# Mutating a nanobody against an anti-sigma factor antagonist

A serine on a helix, directly after a loop aspartate, is the landmark of this site on an anti-sigma factor antagonist from Actinomycetota.

Target sequence: MAIEFGIKDRSVGADTHVVSVSGEVDLFTAPTFKQRVMAPIAAGVEHVVVDLTEATFVDSSSLGVLIGAHRRLKSRGGRLVVACNNEAIVKTFRITGLDGVFRLVDSVEAALGEGAEAA

Starting nanobody: QVQLQESGGGLVQAGSSLRLACAATGSTLDLDILGWYRQAPGKQRGMVAIILPGDVIFYADSVKGRFTISRDNAKNTVYLQMNSLKPEDTATYYCHALTKTTTPGRKTHDNYWGQGTQVTVSS

Backbone model:
Amino acid sequence: MAIEFGIKDRSVGADTHVVSVSGEVDLFTAPTFKQRVMAPIAAGVEHVVVDLTEATFVDSSSLGVLIGAHRRLKSRGGRLVVACNNEAIVKTFRITGLDGVFRLVDSVEAALGEGAEAA
Amino acid sequence: QVQLQESGGGLVQAGSSLRLACAATGSTLDLDILGWYRQAPGKQRGMVAIILPGDVIFYADSVKGRFTISRDNAKNTVYLQMNSLKPEDTATYYCHALTKTTTPGRKTHDNYWGQGTQVTVSS
């Protein structure tokens, strides 16, 4: 039985946006995920936290979104932080080497501390 | 199951080019991420390049501008064009495939590695 896909997002302070995802991010849900991640970047937000702590699966479609977001933020001095503590998802980041590309932390609290300080 | 076979390695002089190929075979191939990794003696294996559906590509900084990853989906083959080779590029190059498996109610990934092909670049 698949866990239902859901996205919530919120602004934190003047310069940070958090996108929280539940369930599976795959081909069918990735367009919605992309819109919610890219919209704050297009609006000029410099620090984006992608909260995967309630995600159960990610595939190349979601990783492609993260790569695109990372590049756009990095090019103008911002950053992307990914919060994830799901062992299977973290293993995917580790095996692919994307844990050396994305800043990966195990909680949203850690991501917000780092995002608030690392400007 | 998925099997990966690399080819195209060899001994070349610095400044030369090589093209690696990795053919993926199996009864059902749901390839999610394909990539090239390398391991020099005494070093940990490191990402060289990965390619995702829609041709989303990421390169390690050390190879950007010199190496090009590409794929042929009809042949289930990923390529690494390596130009302007340097002695520092000497390593065993491994192909990796991340595949998706869907069962009712869940999705998972499986990881497959090739056996590697040696690239040696002499000065």

That serine is target Ser60, which initially meets binder Asp32, Ile33, Leu52 and Pro53. All structures and outcomes here come from computation, not experiment. Numbering is sequential along each chain rather than by an antibody scheme. Every mutation is made in the binder, on the best sequence so far, called the working design.

## Ile57Val

What does shortening this CDR2 side chain do? Predicted affinity holds level. Both residues hydrogen-bond to target Arg71 through their backbone, which the mutation leaves intact.

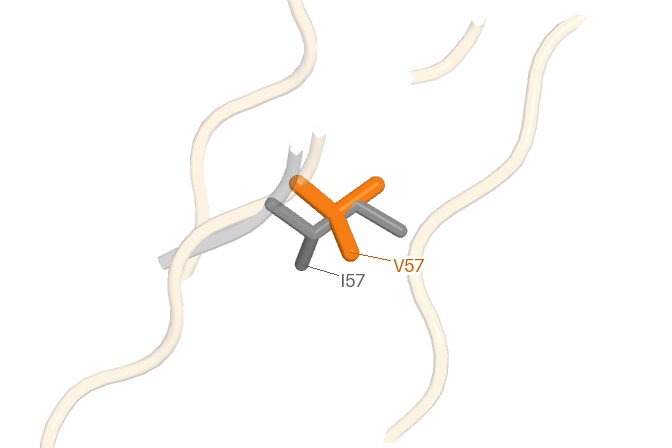
Ile57Val, with the old side chain gray and the new orange; target residues, blue in other close-ups, are too distant to appear. Dashes in these pictures mark polar contacts in a single prediction; only those that persist from model to model count as bonds in the text.

## Ile50Phe + Leu52Phe + Leu98Met

How do two CDR2 rings and a CDR3 methionine fare? They score below the working design. Position 50 shifts from target Leu98 to Thr96, position 52 trades target Ser60 for Thr96, and the methionine meets target Thr92. Binder Asp32 loses a hydrogen bond to target Ser60, perhaps because the rings crowd the interface.

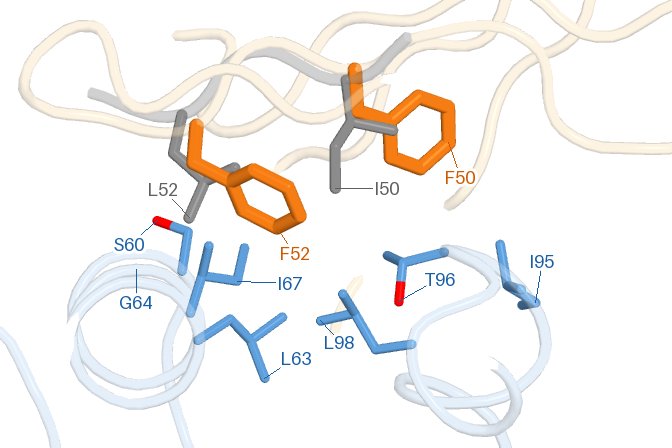
Leu52Phe and Ile50Phe beside target Ser60, Leu63, Ile67, Thr96 and Leu98.

## Ile50Leu + Asn111Phe

What about leucine in CDR2 with phenylalanine in CDR3? Predicted affinity falls. Leu50 still touches target Leu98, while Phe111 keeps target Ile95 and adds Lys91 and Thr92. These contacts do not explain the decline.

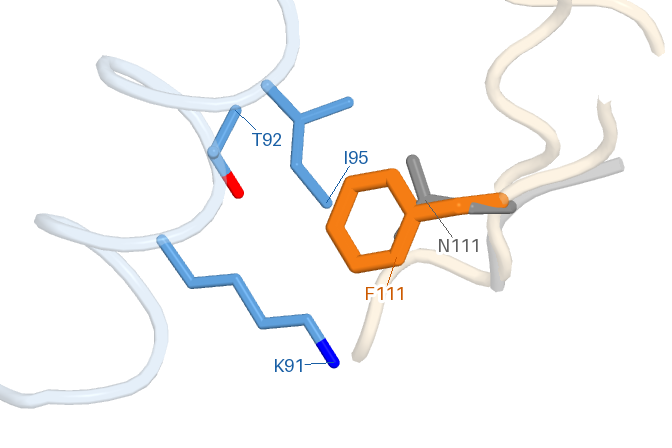
Asn111Phe with target Lys91, Thr92 and Ile95.

## Arg106Trp + His109Met

Does a more hydrophobic CDR3 matter? This mutant scores about the same. Position 106 gives up only a marginal contact with target Glu24. Met109 stays against target Phe57 but lacks histidine's hydrogen bond to Thr92.

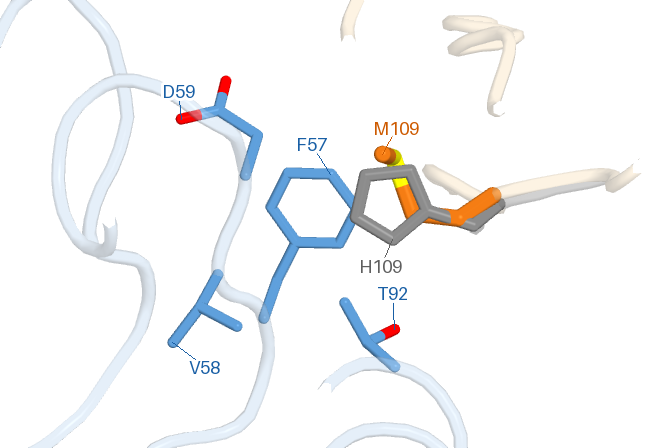
His109Met among target Phe57, Val58, Asp59 and Thr92.

## Asp32Val + Pro104Arg + Lys107Gly

What follows from altering charges in CDR1 and CDR3? The calculation disfavors it. Val32 touches target Ser60 without aspartate's hydrogen bonds, Gly107 loses the salt bridges to target Glu24 and Asp26, and Arg104 finds no lasting partner. Binder Lys100 also loses its bridge to target Asp59, so several losses could contribute.

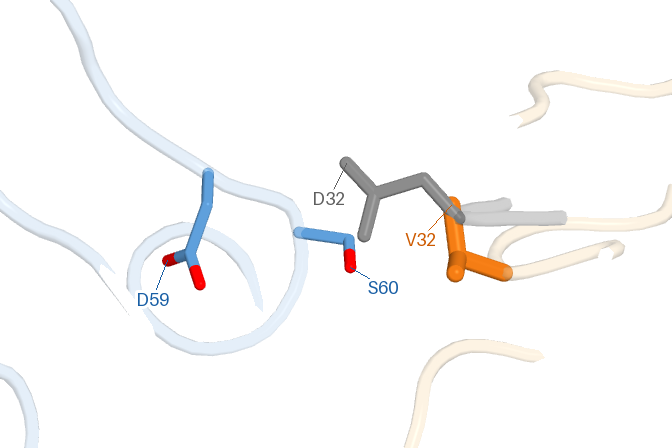
Asp32Val beside target Asp59 and Ser60.

## Ile50Pro + Phe58Tyr + Gly105Glu

How do two CDR2 changes and a CDR3 acid compare? Predicted affinity barely moves. Pro50 leaves target Leu98, Tyr58 keeps target Val101 but loses Ile67, and Glu105 makes no persistent contact. New packing between binder Met47 and target Gly97 may compensate.

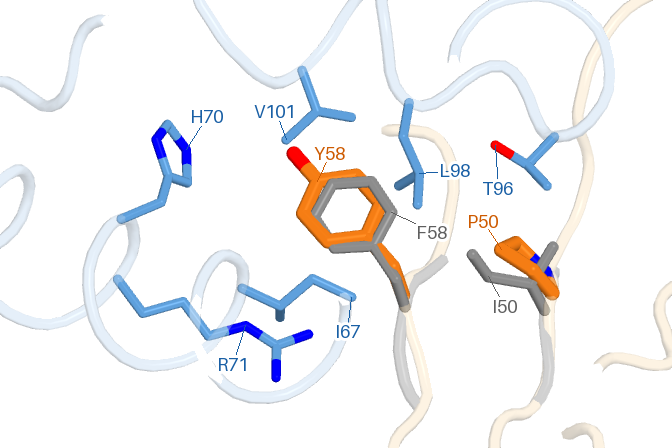
Phe58Tyr and Ile50Pro with target Ile67, Thr96, Leu98 and Val101.

## Asp32Arg + Ile33Gln + Phe58Met

What do longer polar CDR1 residues and a CDR2 methionine bring? By the model, this mutant is far less likely to bind. Previously, positions 32 and 33 met target Ser60, and position 58 met target Ile67 and Val101. The mutant cannot be placed reliably, leaving no new contacts to interpret.

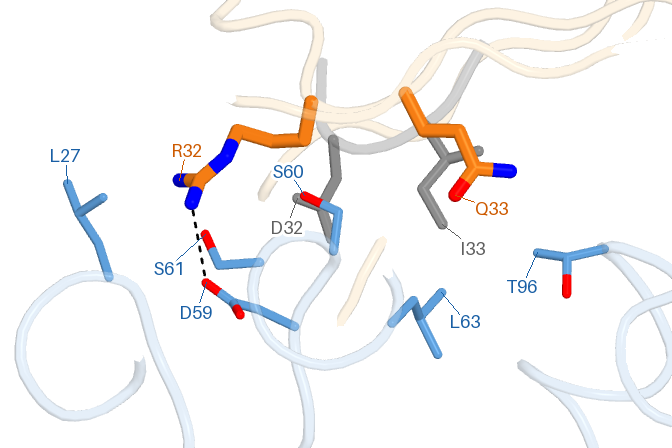
Asp32Arg and Ile33Gln with target Asp59, Ser60, Leu63 and Thr96.

## Lys100Val + His109Leu + Asn111Asp

What happens when CDR3 becomes less positive? The calculation shows no clear preference. Val100 forfeits the salt bridge to target Asp59, while Asp111 forms one with target Lys91, possibly an even trade. Leu109 rests against target Asp59 and Thr92, replacing histidine's Phe57 contact and Thr92 hydrogen bond.

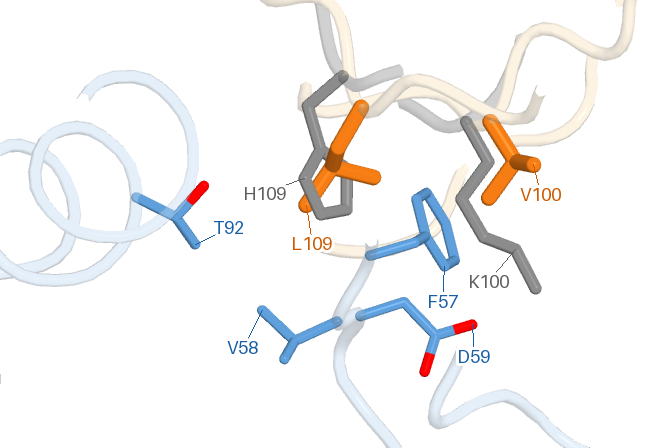
His109Leu and Lys100Val near target Phe57, Asp59 and Thr92.

## Ile57Trp

How does a large aromatic fare at this CDR2 position? Predicted affinity rises, and the mutant becomes the working design. Trp57 retains the backbone hydrogen bond to target Arg71 and now also packs against that residue. An electron-rich indole suits arginine's long, positively charged side chain, which plausibly explains the gain.

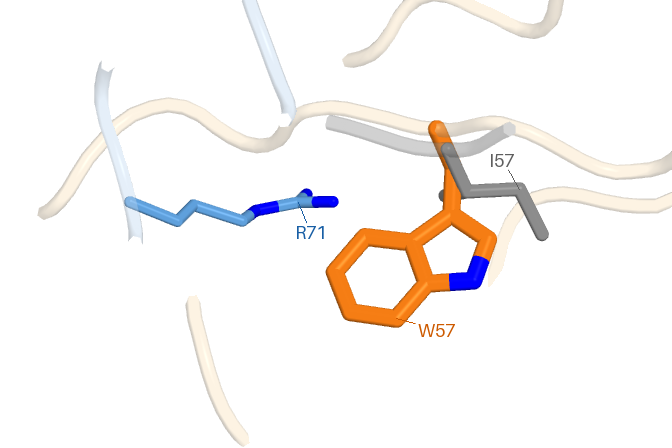
Ile57Trp beside target Arg71.

## Thr99Val + Thr102Arg

Does replacing two CDR3 threonines matter? The mutant scores level with the working design, which stays. Neither position engages the target consistently, before or after.

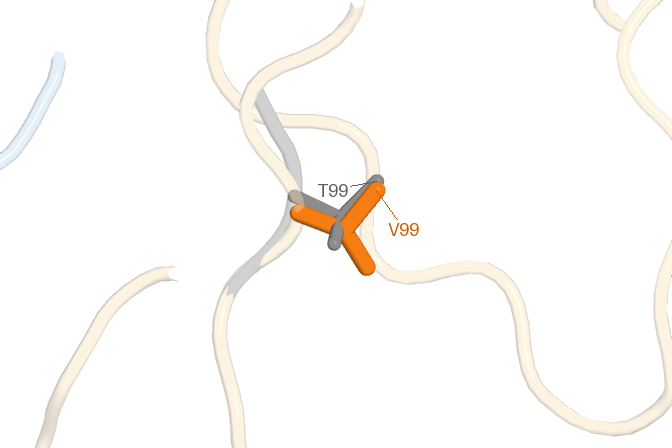
Thr99Val, with no target residue near enough to draw.

## Trp57Thr + Lys107Arg

What about threonine in CDR2 with arginine in CDR3? Predicted affinity is essentially unchanged, so Trp57 stays. Thr57 keeps only the backbone bond to target Arg71. Arg107 preserves both salt bridges, adding a backbone hydrogen bond to target Glu24 and packing against Asp26, which may offset losing the indole.

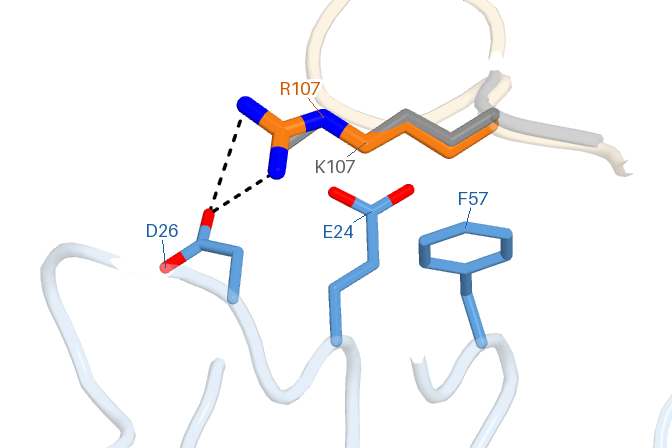
Lys107Arg with target Glu24, Asp26 and Phe57.

## Leu52His

What does a polar ring do here in CDR2? It is predicted to destabilize the complex. Leucine lies against target Ser60, Leu63 and Ile67, whereas histidine only hydrogen-bonds to Ser60. A rigid ring may fit this largely hydrophobic helix face poorly, consistent with the earlier mutant containing Phe52.

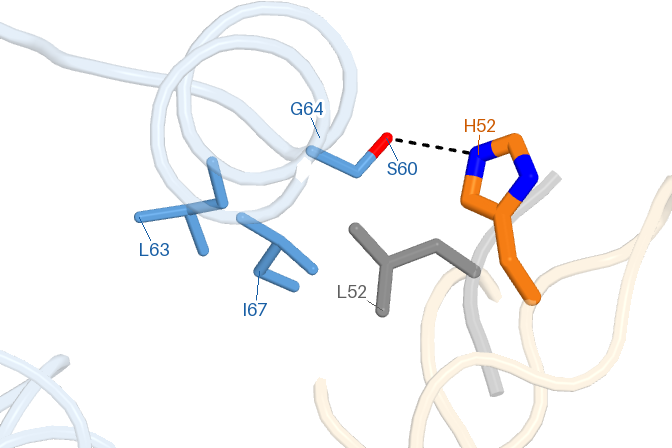
Leu52His facing target Ser60, Leu63, Gly64 and Ile67.

## Asp32Thr + Pro53Ser

How do small hydroxyl side chains fare in CDR1 and CDR2? The pair scores below the working design. Thr32 only grazes target Ser60, without aspartate's hydrogen bonds, and Ser53 loses proline's contact there. The bridge from binder Lys100 to target Asp59 also disappears, suggesting that Asp32 helps organize this region.

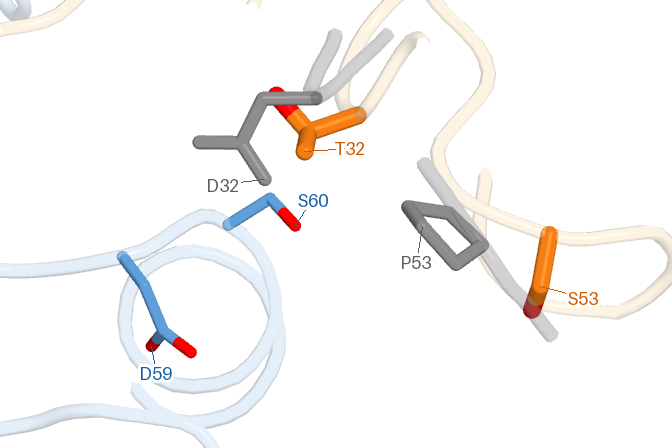
Asp32Thr and Pro53Ser near target Asp59 and Ser60.

## Thr99Ile + Asn111Ser

What comes of enlarging one CDR3 residue and shrinking another? Computed affinity stays much the same. Position 99 remains without a partner, and position 111 nearly loses target Ile95, apparently a dispensable contact.

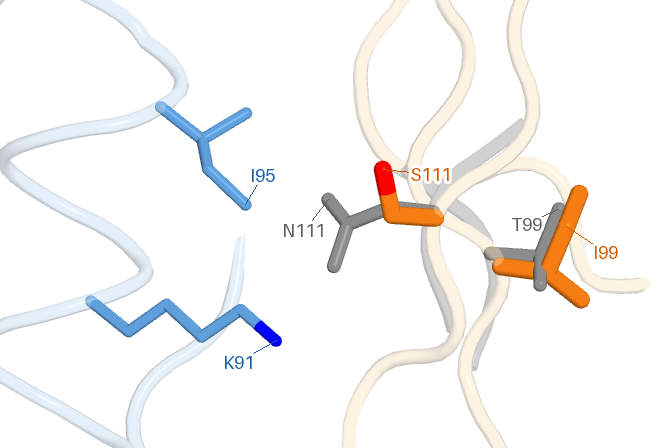
Asn111Ser and Thr99Ile with target Lys91 and Ile95.

## His109Trp

Does a larger CDR3 ring change anything? By the model, binding is about equally likely. Trp109 keeps target Phe57 and Asp59, reaches Thr92 and hydrogen-bonds to the Val58 backbone. Binder Asp32, however, loses its bond to the target Ser60 backbone, perhaps cancelling those gains.

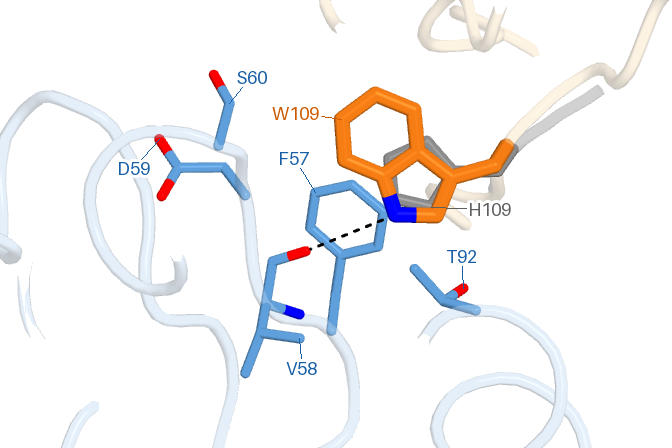
His109Trp among target Phe57, Val58, Asp59, Ser60 and Thr92.

## Trp57Pro + Lys107Arg + Asn111Ser

How does a CDR2 proline combine with two familiar CDR3 mutations? Predicted affinity drops. Pro57 has neither an indole nor a backbone NH, and both the packing and the hydrogen bond with target Arg71 go. Arg107 keeps the salt bridges, while Ser111 only brushes target Ile95. Both appeared in neutral mutants, making proline the likeliest cause, though it is not tested alone.

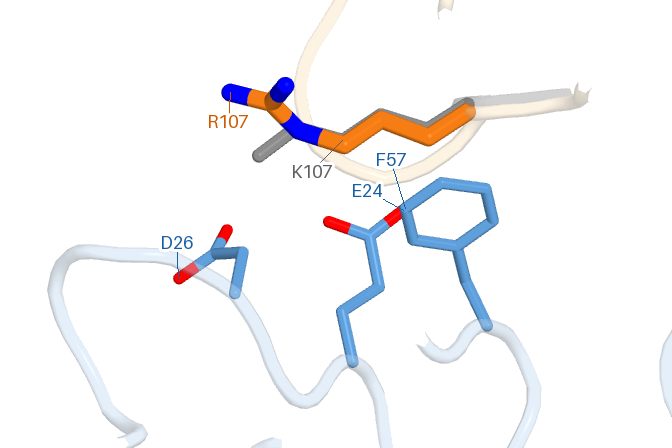
Lys107Arg beside target Glu24, Asp26 and Phe57.

## Leu52Thr + Pro53Ala

What happens when two CDR2 neighbors shrink? The calculation favors the pair, and both enter the working design. Thr52 keeps target Ser60 but loses Leu63 and Ile67, and Ala53 hardly reaches Ser60. Meanwhile, binder Asp32 gains a backbone hydrogen bond to target Ser60, and binder Val56 meets target Gly64. The loops may settle better against the helix, but neither mutation can be credited separately.

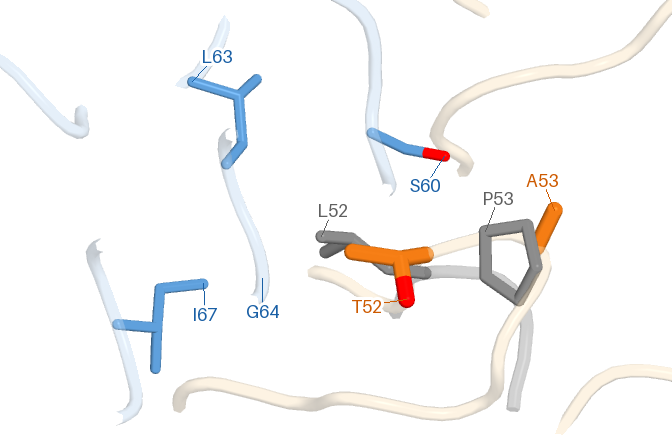
Leu52Thr and Pro53Ala facing target Ser60, Leu63, Gly64 and Ile67.

## Thr52Leu + Asp55Gly + Lys107Pro

What do leucine and glycine in CDR2 do alongside a CDR3 proline? They are predicted to stabilize the complex, and all three are kept. Leu52 regains target Leu63 and Ile67, while position 55 still has no regular partner. Pro107 lies against target Glu24 and Phe57 without lysine's salt bridge to Asp26. Restored hydrophobic packing or altered loop shape could account for the gain.

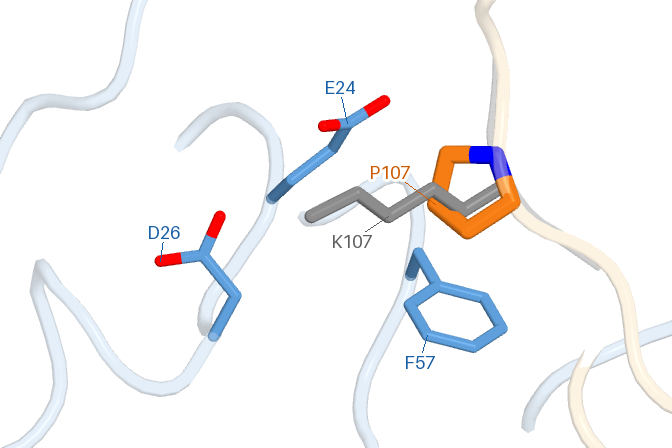
Lys107Pro with target Glu24, Asp26 and Phe57.

## The resulting nanobody

The best design overall carries Pro53Ala + Asp55Gly + Ile57Trp + Lys107Pro. It scores far above the start, and its interface is modelled with confidence.

Final sequence: QVQLQESGGGLVQAGSSLRLACAATGSTLDLDILGWYRQAPGKQRGMVAIILAGGVWFYADSVKGRFTISRDNAKNTVYLQMNSLKPEDTATYYCHALTKTTTPGRPTHDNYWGQGTQVTVSS

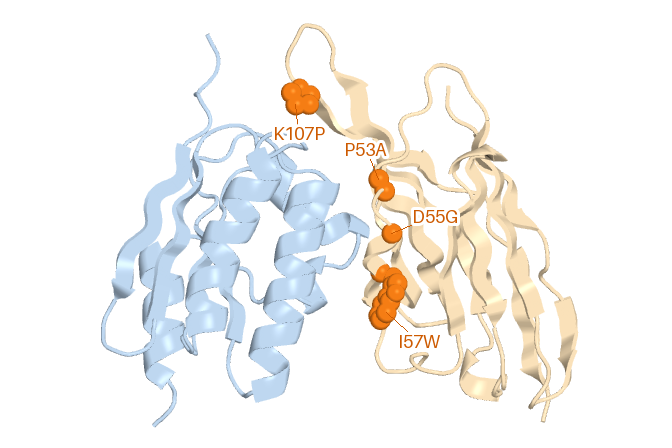
The whole complex, with the target pale blue, the binder pale orange and side chains that differ from the start as orange spheres.

## What this target wants from a binder

The predictions favor aspartate at binder position 32, hydrogen-bonded to target Ser60 despite the like charge of nearby Asp59. Every mutant replacing it scores lower, although each carries other mutations too.

In CDR2, they favor tryptophan at 57 against target Arg71, the only gain traced to a single mutation. Leucine at 52 covers target Leu63 and Ile67, and threonine is also accommodated beside alanine at 53. Binder Tyr37, Ile50, Val56 and Phe58 extend the packing to target Thr96, Leu98, Ile67 and Val101, respectively.

CDR3 appears more tolerant. Binder positions 100, 107 and 109 need side chains that reach the patch around target Phe57, but no individual salt bridge there looks essential.

The predictions argue against rings at binder position 52 and, less certainly, against proline at 57, glycine at 107 and any replacement of Asp32.